The site on this HMA domain-containing protein from Methylobacterium poses a problem of mixed chemistry. Two helices present small or greasy side chains alongside two arginines and a loop glutamate, so a binder has to cover nonpolar surface while accommodating charges and backbone polar groups.

The target sequence is: MRSSGLRVATIPVEGMACLSCAASIKRAVKTIEGVSDAEVDLVRRSLRVSYPPGRTLLLDRVTTAIDGLGYKAGTPVIAP

The starting nanobody is: EVQLVESGGGLVQAGGSLRLSCVASGITLGNGFLAWYRQPPGNERDWVATIVEDMTVYADSVKGRFTVSRDNAKNTLYLQMNSLEPEDTATYYCWDLNYNIWGQGTLVTVSS

Predicted structure:
């Protein structure tokens, strides 16, 4: 399902190797105001975040949160 | 006015303990994403510990020695530091992710 106007970004996450790690990252990222959804891909070691357009600094907050859990966030790749 | 104020820093001998406090005003810390960082002299700011809801996470260098906690009744974040080492010498900052605000910092000096 796709809501009109939502943006999606994929963020590589180093150090995310297990289900409990993925759950912690997902839980923390969902506390960030403006995050509509967060999904983890353990195989690709990445996080997919859905957010409203116009929240230009939201991805910086997401990457900072990942870093602040002791993982390493890569450069977000924004879907077209 | 929104503000975070750290306190509790000082001079302590190696092996000693300190408890840092971070009092919030103008906002409620609640169960939000709160973290401690530190900046050693002449170096960049390093992550120390995070608390979000009931989850806590620590940098490897402080695991087993430092404990982060919060007291929502006092709107305060704490960092209990035990078994301090000279390498722990730094200015310690608290940070609130959702408001993206930092305190002014409190200096901890650990002497050998």
């Amino acid at each position: 399902m796709r809501s009109s106007g939502l943006r999606v970004a994929t963020i590589p996450v180093e150090g995310m190797a297990c289900l409990s790690c993925a759950a912690s990252i997902k839980r923390a990222v969902k506390t960030i105001e403006g995050v509509s959804d967060a999904e983890v891909d353990l195989v690709r070691r990445s996080l997919r975040v859905s957010y409203p357009p116009g929240r230009t600094l939201l991805l910086d907050r997401v990457t900072t949160a990942i870093d602040g859990l002791g993982y390493k966030a890569g450069t977000p790749v924004i879907a077209p | 006015e929104v503000q975070l104020v750290e306190s509790g820093g000082g001079l302590v001998q190696a092996g000693g303990s300190l408890r840092l406090s971070c009092v919030a005003s103008g906002i409620t810390l609640g169960n939000g994403f709160l973290a401690w960082y530190r900046q050693p002299p002449g170096n960049e700011r390093d992550w120390v510990a995070t608390i979000v809801e009931d989850m806590t996470v620590y940098a490897d260098s402080v695991k087993g020695r430092f404990t982060v906690s919060r007291d929502n009744a006092k709107n305060t974040l704490y960092l209990q530091m035990n078994s301090l080492e000279p390498e722990d010498t730094a200015t310690y900052y608290c940070w609130d992710l959702n408001y993206n605000i930092w305190g002014q910092g409190t200096l901890v000096t650990v002497s050998s």

At the outset, the binder's CDR1 residue Phe33 lies against target Ala28, Ala65, Gly68 and Leu69, and its framework Trp47 hydrogen-bonds to the backbone of that glycine. CDR2 forms salt bridges with target Arg27, while CDR3 reaches the region around target Arg61. Each mutant is built on the best design so far, the incumbent. Every structure and every change in binding described here is a computed prediction, not a measurement.

The first mutant combines Glu53Asn and Asn98Met. Binder Glu53 has a salt bridge to target Arg27, and Asn98 makes backbone-mediated hydrogen bonds with target Thr31, Glu33 and Arg61. The pair ranks worse than the starting design. Its placement on the target is uncertain, so neither mutation can be singled out.

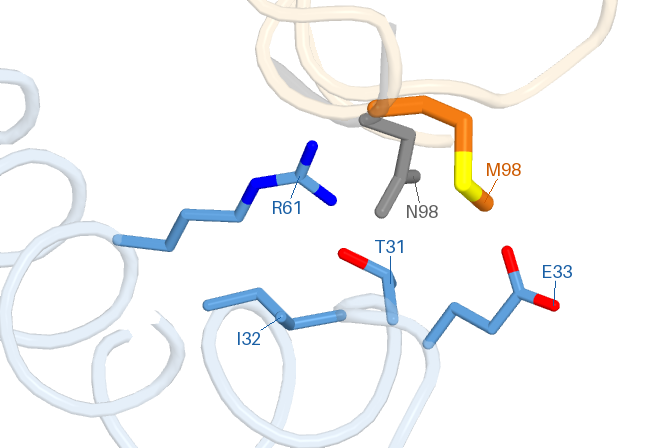
Asn98Met overlaid on the earlier pose, with the old side chain gray, the new one orange, and target Thr31, Ile32, Glu33 and Arg61 blue. Each close-up shows one of several predicted models, with close polar atoms joined by dashes; the description keeps to bonds found in a majority of the models.

Thr50Lys with Glu53Ser replaces a threonine hydrogen-bonded to the backbone of target Gly68, along with the same salt-bridging glutamate. This mutant is predicted to bind far worse. No reliable complex emerges, though a long, charged lysine plausibly fits badly so near the target's main chain.

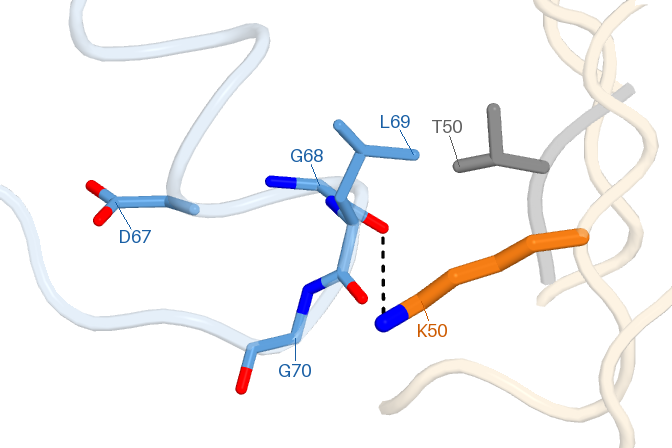
Thr50Lys beside target Asp67, Gly68 and Leu69.

Next come Val52Phe and Leu97Tyr. The valine only grazes target Ala28 and Thr31, while the leucine rests on target Ile32 and Arg61. The mutant ranks better and becomes the incumbent. Phe52 covers target Arg27, Ala28 and Thr31, and Tyr97 lies across target Arg61, Thr64 and Ala65, hydrogen-bonding with that arginine. Larger side chains probably fill space over the small helix residues, although the credit cannot be divided.

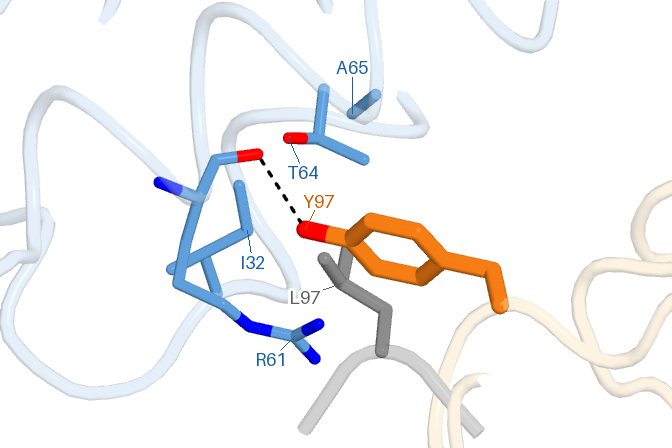
Leu97Tyr among target Ile32, Arg61, Thr64 and Ala65.

Thr56Leu and Asn98Arg change a threonine with no lasting target contact and an asparagine that now merely brushes target Arg61. Together they are predicted to bind better, and both are kept. The nanobody shifts: Arg98 lies against target Thr31 and uses its backbone to hydrogen-bond with target Glu33 and Arg61, while binder Phe33 picks up target Ile32. Leu56 still finds no steady partner, which suggests, without proving, that the arginine matters more.

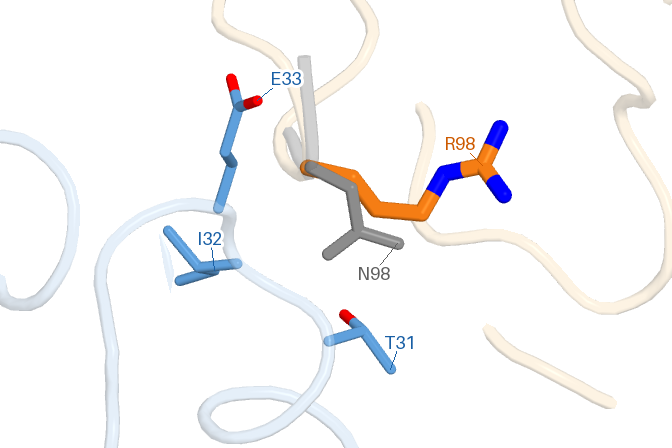
Asn98Arg near target Thr31, Ile32 and Glu33, with the old binder overlaid on the new pose.

Glu53Gly, on its own, removes the side chain that pairs with target Arg27. It ranks about the same, so the incumbent stays. Glycine hardly reaches the arginine, implying that this salt bridge adds little, perhaps because water competes well for both charges.

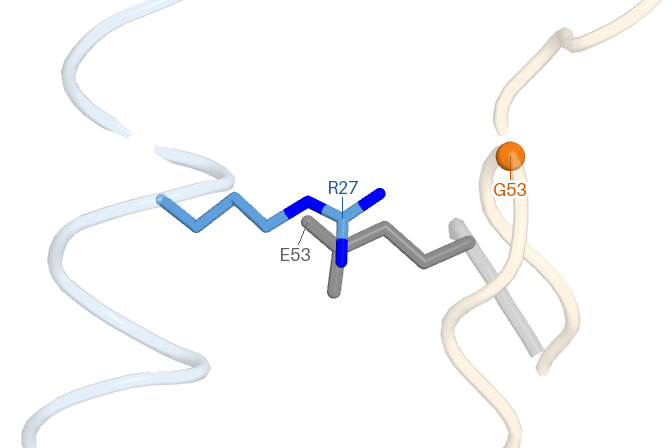
Glu53Gly beside target Arg27.

Phe52Ile and Arg98Tyr replace the ring now resting on target Arg27 and Ala28, and the arginine lying against target Thr31. The result ranks worse. Ile52 keeps only target Ala28, and Tyr98 only the backbone hydrogen bond to target Arg61. Lost contact at either position could be responsible.

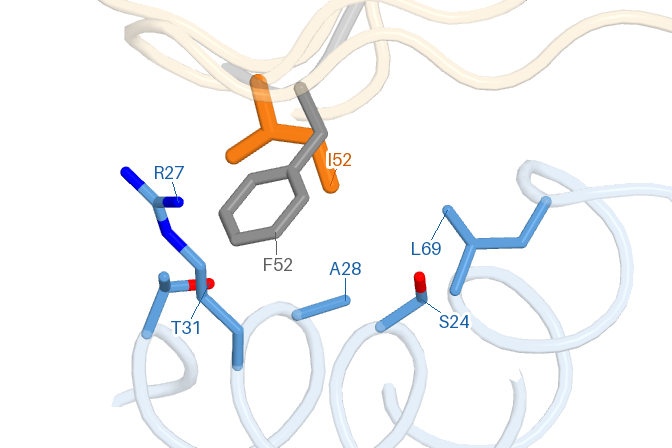
Phe52Ile near target Arg27, Ala28 and Thr31.

Phe52Leu changes the same ring, this time with Tyr97Phe, which takes the hydroxyl off the residue covering target Thr64 and Ala65. This mutant is predicted to bind about as well as the incumbent and is not adopted. Leu52 spans target Arg27, Ala28 and Thr31, and Phe97 retains the tyrosine's contacts while also leaning on target Ile32 and Arg61. Nonpolar coverage seems to matter more than a ring at 52 or a hydroxyl at 97.

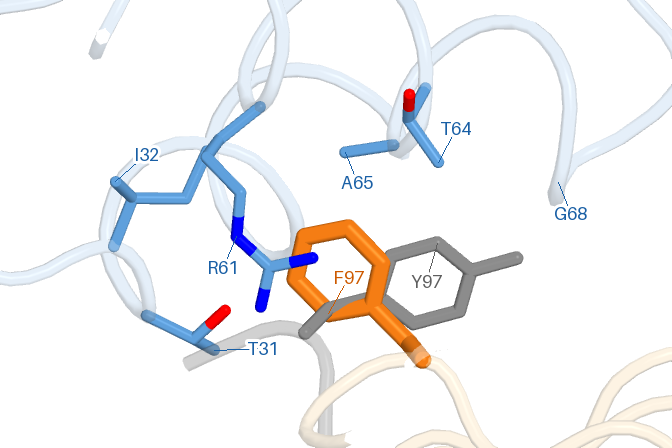
Tyr97Phe among target Ile32, Arg61, Thr64 and Ala65.

Binder Phe33 sits between target Ala28, Ile32, Ala65 and Leu69, and Phe33Leu makes it aliphatic. The mutant ranks worse. Leucine makes only glancing contacts, presumably because it lacks the breadth to bridge both helices as the ring does.

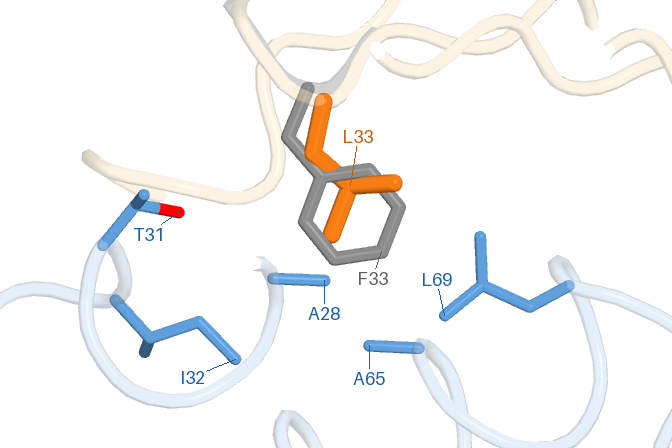
Phe33Leu facing target Ala28, Ile32, Ala65 and Leu69.

Thr50Lys is now paired with Arg98Gln, changing the residues that meet target Gly68 and target Thr31, Glu33 and Arg61, respectively. This combination ranks far worse and cannot be placed with confidence. Both mutants carrying Lys50 fare badly, which casts suspicion on the lysine, but neither isolates it.

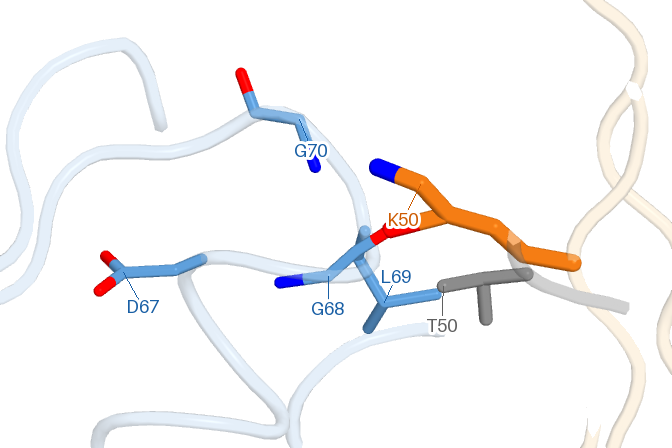
Thr50Lys near target Gly68, Leu69 and Gly70.

Arg98Thr alone puts a short, branched residue where the arginine engages target Thr31, Glu33 and Arg61. It is predicted to bind worse. Of those contacts, only the backbone hydrogen bond to Arg61 survives. The long arginine side chain may help hold the binder's main chain against the target loop.

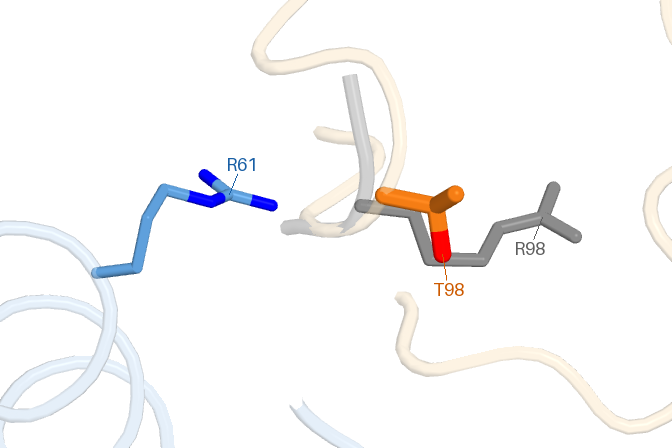
Arg98Thr beside target Arg61, with the old binder overlaid on the new pose.

With Phe52Asn, a small amide replaces the ring over target Arg27 and Ala28. The mutant ranks far worse, and its binding geometry is unresolved. Asparagine is probably too small and polar for a surface made of an alanine methyl and an arginine's hydrocarbon stem.

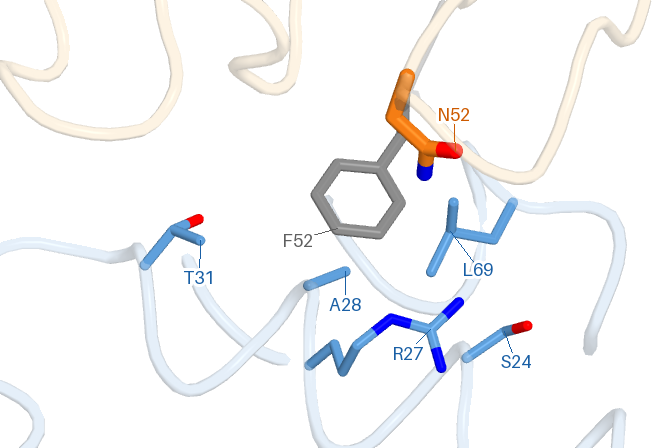
Phe52Asn overlaid on the earlier pose, near target Arg27, Ala28 and Thr31.

Arg98Trp and Asn100Gln alter two CDR3 residues, the arginine at target Thr31 and Glu33 and an asparagine resting on target Arg61. The pair is predicted to bind worse. Trp98 still meets target Thr31 but lacks both backbone hydrogen bonds, and Gln100 only skims target Arg61 and Thr64. Bulk alone appears not to replace the arginine, though either mutation may contribute.

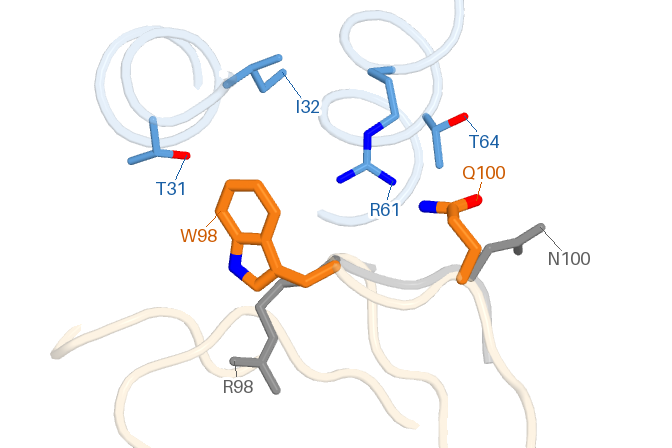
Arg98Trp and Asn100Gln near target Thr31, Arg61 and Thr64, with the old binder overlaid on the new pose.

Tyr97Glu puts a carboxylate in place of the ring lying across target Thr64 and Ala65. It ranks far worse, with no dependable arrangement of the two proteins. Even with target Arg61 nearby, burying a charge on this largely nonpolar patch is likely to be costly.

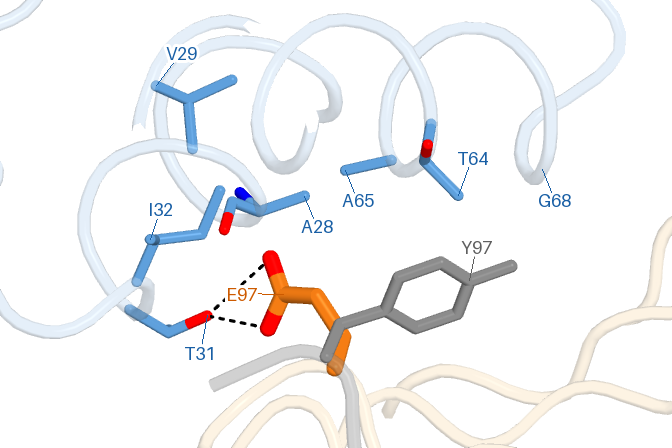
Tyr97Glu among target Ile32, Thr64 and Ala65.

Phe33Ser and Arg98Asn shrink the ring that bridges the target helices and restore the original residue opposite target Thr31. This mutant is predicted to bind far worse. Its contacts cannot be read reliably, but the result agrees with the earlier single mutations at both positions.

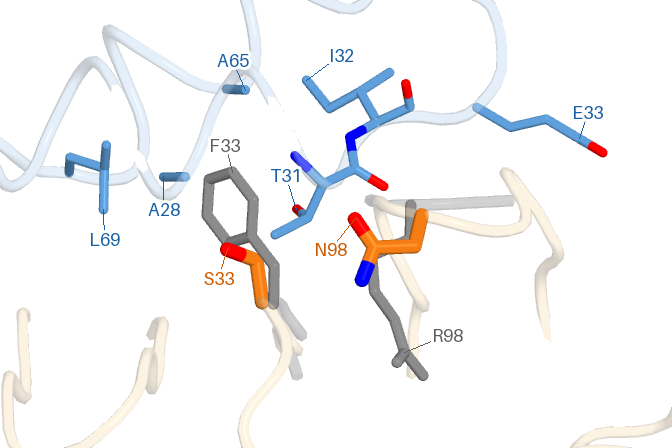
Phe33Ser and Arg98Asn overlaid on the earlier pose, near target Ala28, Thr31, Glu33 and Leu69.

In Tyr97Lys with Asn100His, the outgoing tyrosine covers target Thr64 and Ala65, and the asparagine touches target Arg61. The mutant ranks far worse and has no well-defined docking. Taken with the glutamate result, this suggests that position 97 dislikes either charge, although the histidine may share the blame.

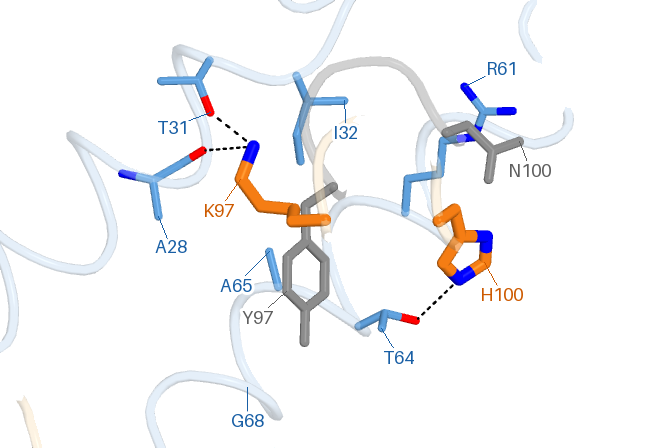
Tyr97Lys and Asn100His near target Arg61, Thr64 and Ala65.

Phe33Ile and Asn100Pro replace the ring between the target helices and that same neighbour of target Arg61. The pair is predicted to bind far worse, leaving no trustworthy interface to inspect. Isoleucine may cover too little surface, or proline may distort CDR3; the two effects cannot be separated.

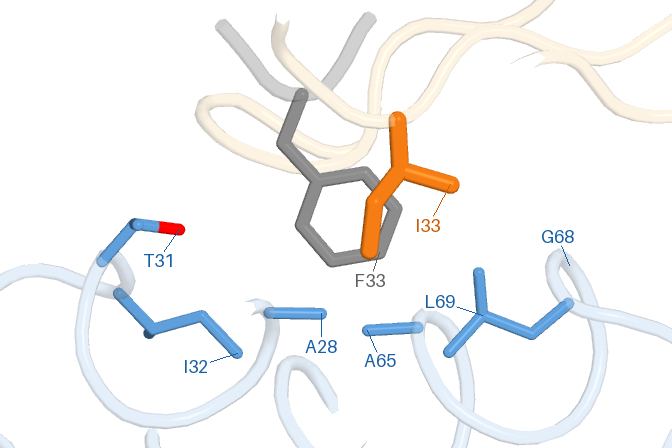
Phe33Ile facing target Ala28, Ile32, Ala65 and Leu69.

Trp95Phe trims an aromatic residue at the base of CDR3 that leans on target Thr64. The mutant ranks far better and takes over as the incumbent. Phe95 has no persistent contact with the target, so the contacts do not explain the gain. One possibility is that the smaller ring lets the surrounding binder residues settle more comfortably.

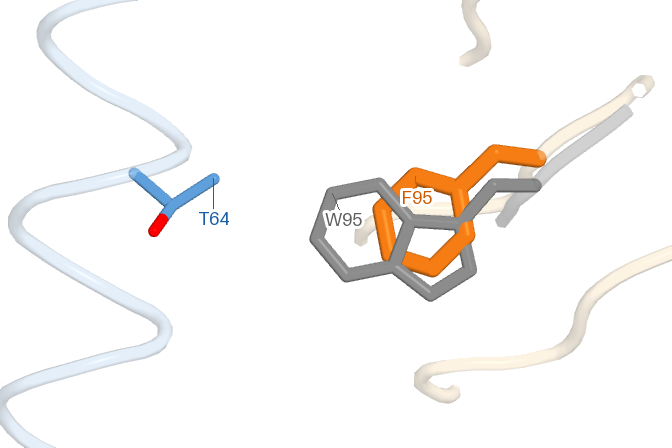
Trp95Phe beside target Thr64.

Tyr99Asp exchanges a CDR3 ring lying against target Glu33 for a short acid. Compared with the new incumbent, it is predicted to bind worse. Asp99 scarcely reaches target Glu33 and Arg61, and it probably both gives up contact and brings like charges together.

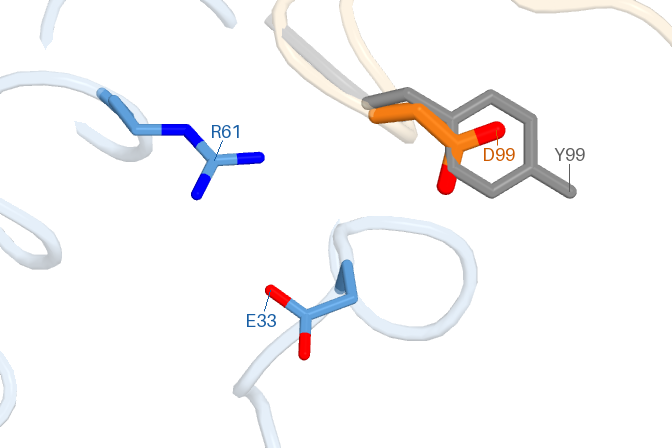
Tyr99Asp near target Glu33 and Arg61.

Phe33Ser with Tyr99Asn substitutes small polar residues for two binder rings, one spanning the helices and the other against target Glu33. The mutant ranks far worse, and no convincing complex is modelled. Loss of aromatic surface is a likely cause, though each position's share is unknown.

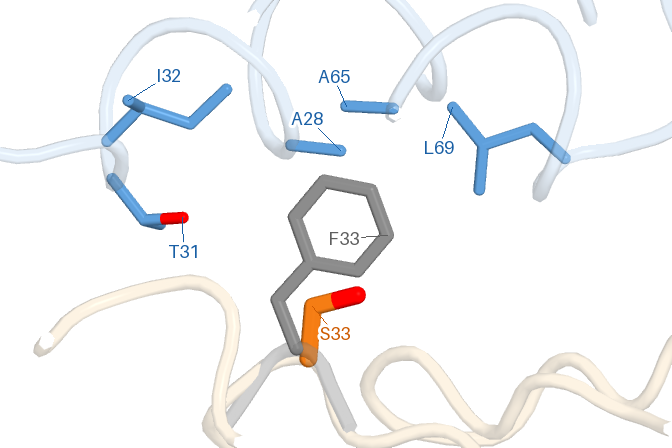
Phe33Ser overlaid on the earlier pose, near target Ala28, Ile32, Ala65 and Leu69.

The best design overall carries Val52Phe, Thr56Leu, Trp95Phe, Leu97Tyr and Asn98Arg. It is predicted to bind far better than the starting nanobody, and its interface is modelled with confidence.

Its sequence is: EVQLVESGGGLVQAGGSLRLSCVASGITLGNGFLAWYRQPPGNERDWVATIFEDMLVYADSVKGRFTVSRDNAKNTLYLQMNSLEPEDTATYYCFDYRYNIWGQGTLVTVSS

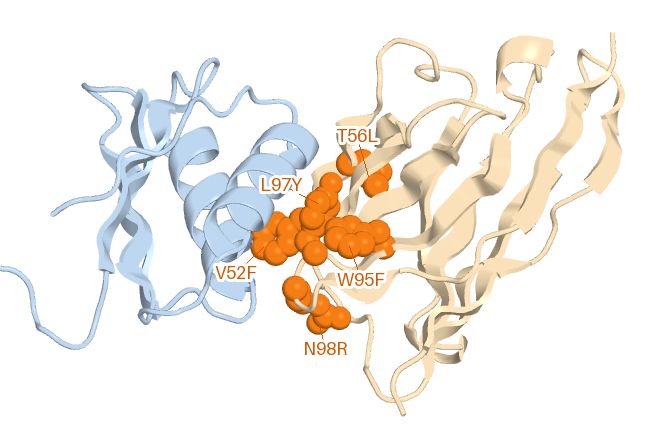
The whole final complex, with the target pale blue, the binder pale orange and the side chains that differ from the start as orange spheres.

Against this target, the predictions favor broad nonpolar coverage of both helices from binder positions 33, 52 and 97. Phenylalanine is the best residue tried at 33. Position 52 suits a large hydrophobe over target Arg27 and Ala28, and 97 an aromatic ring over target Thr64 and Ala65, with leucine and phenylalanine together doing about as well as phenylalanine and tyrosine. Around this core, they favor binder Arg98 and Tyr99 along target Thr31 and Glu33, and phenylalanine over tryptophan at 95. Binder Thr50 and Asn100 are sensible to retain, though neither is changed alone, whereas the salt bridge from Glu53 appears dispensable. The changes to avoid are small polar residues at 33 or 52, a charge at 97, aspartate at 99 and, probably, lysine at 50.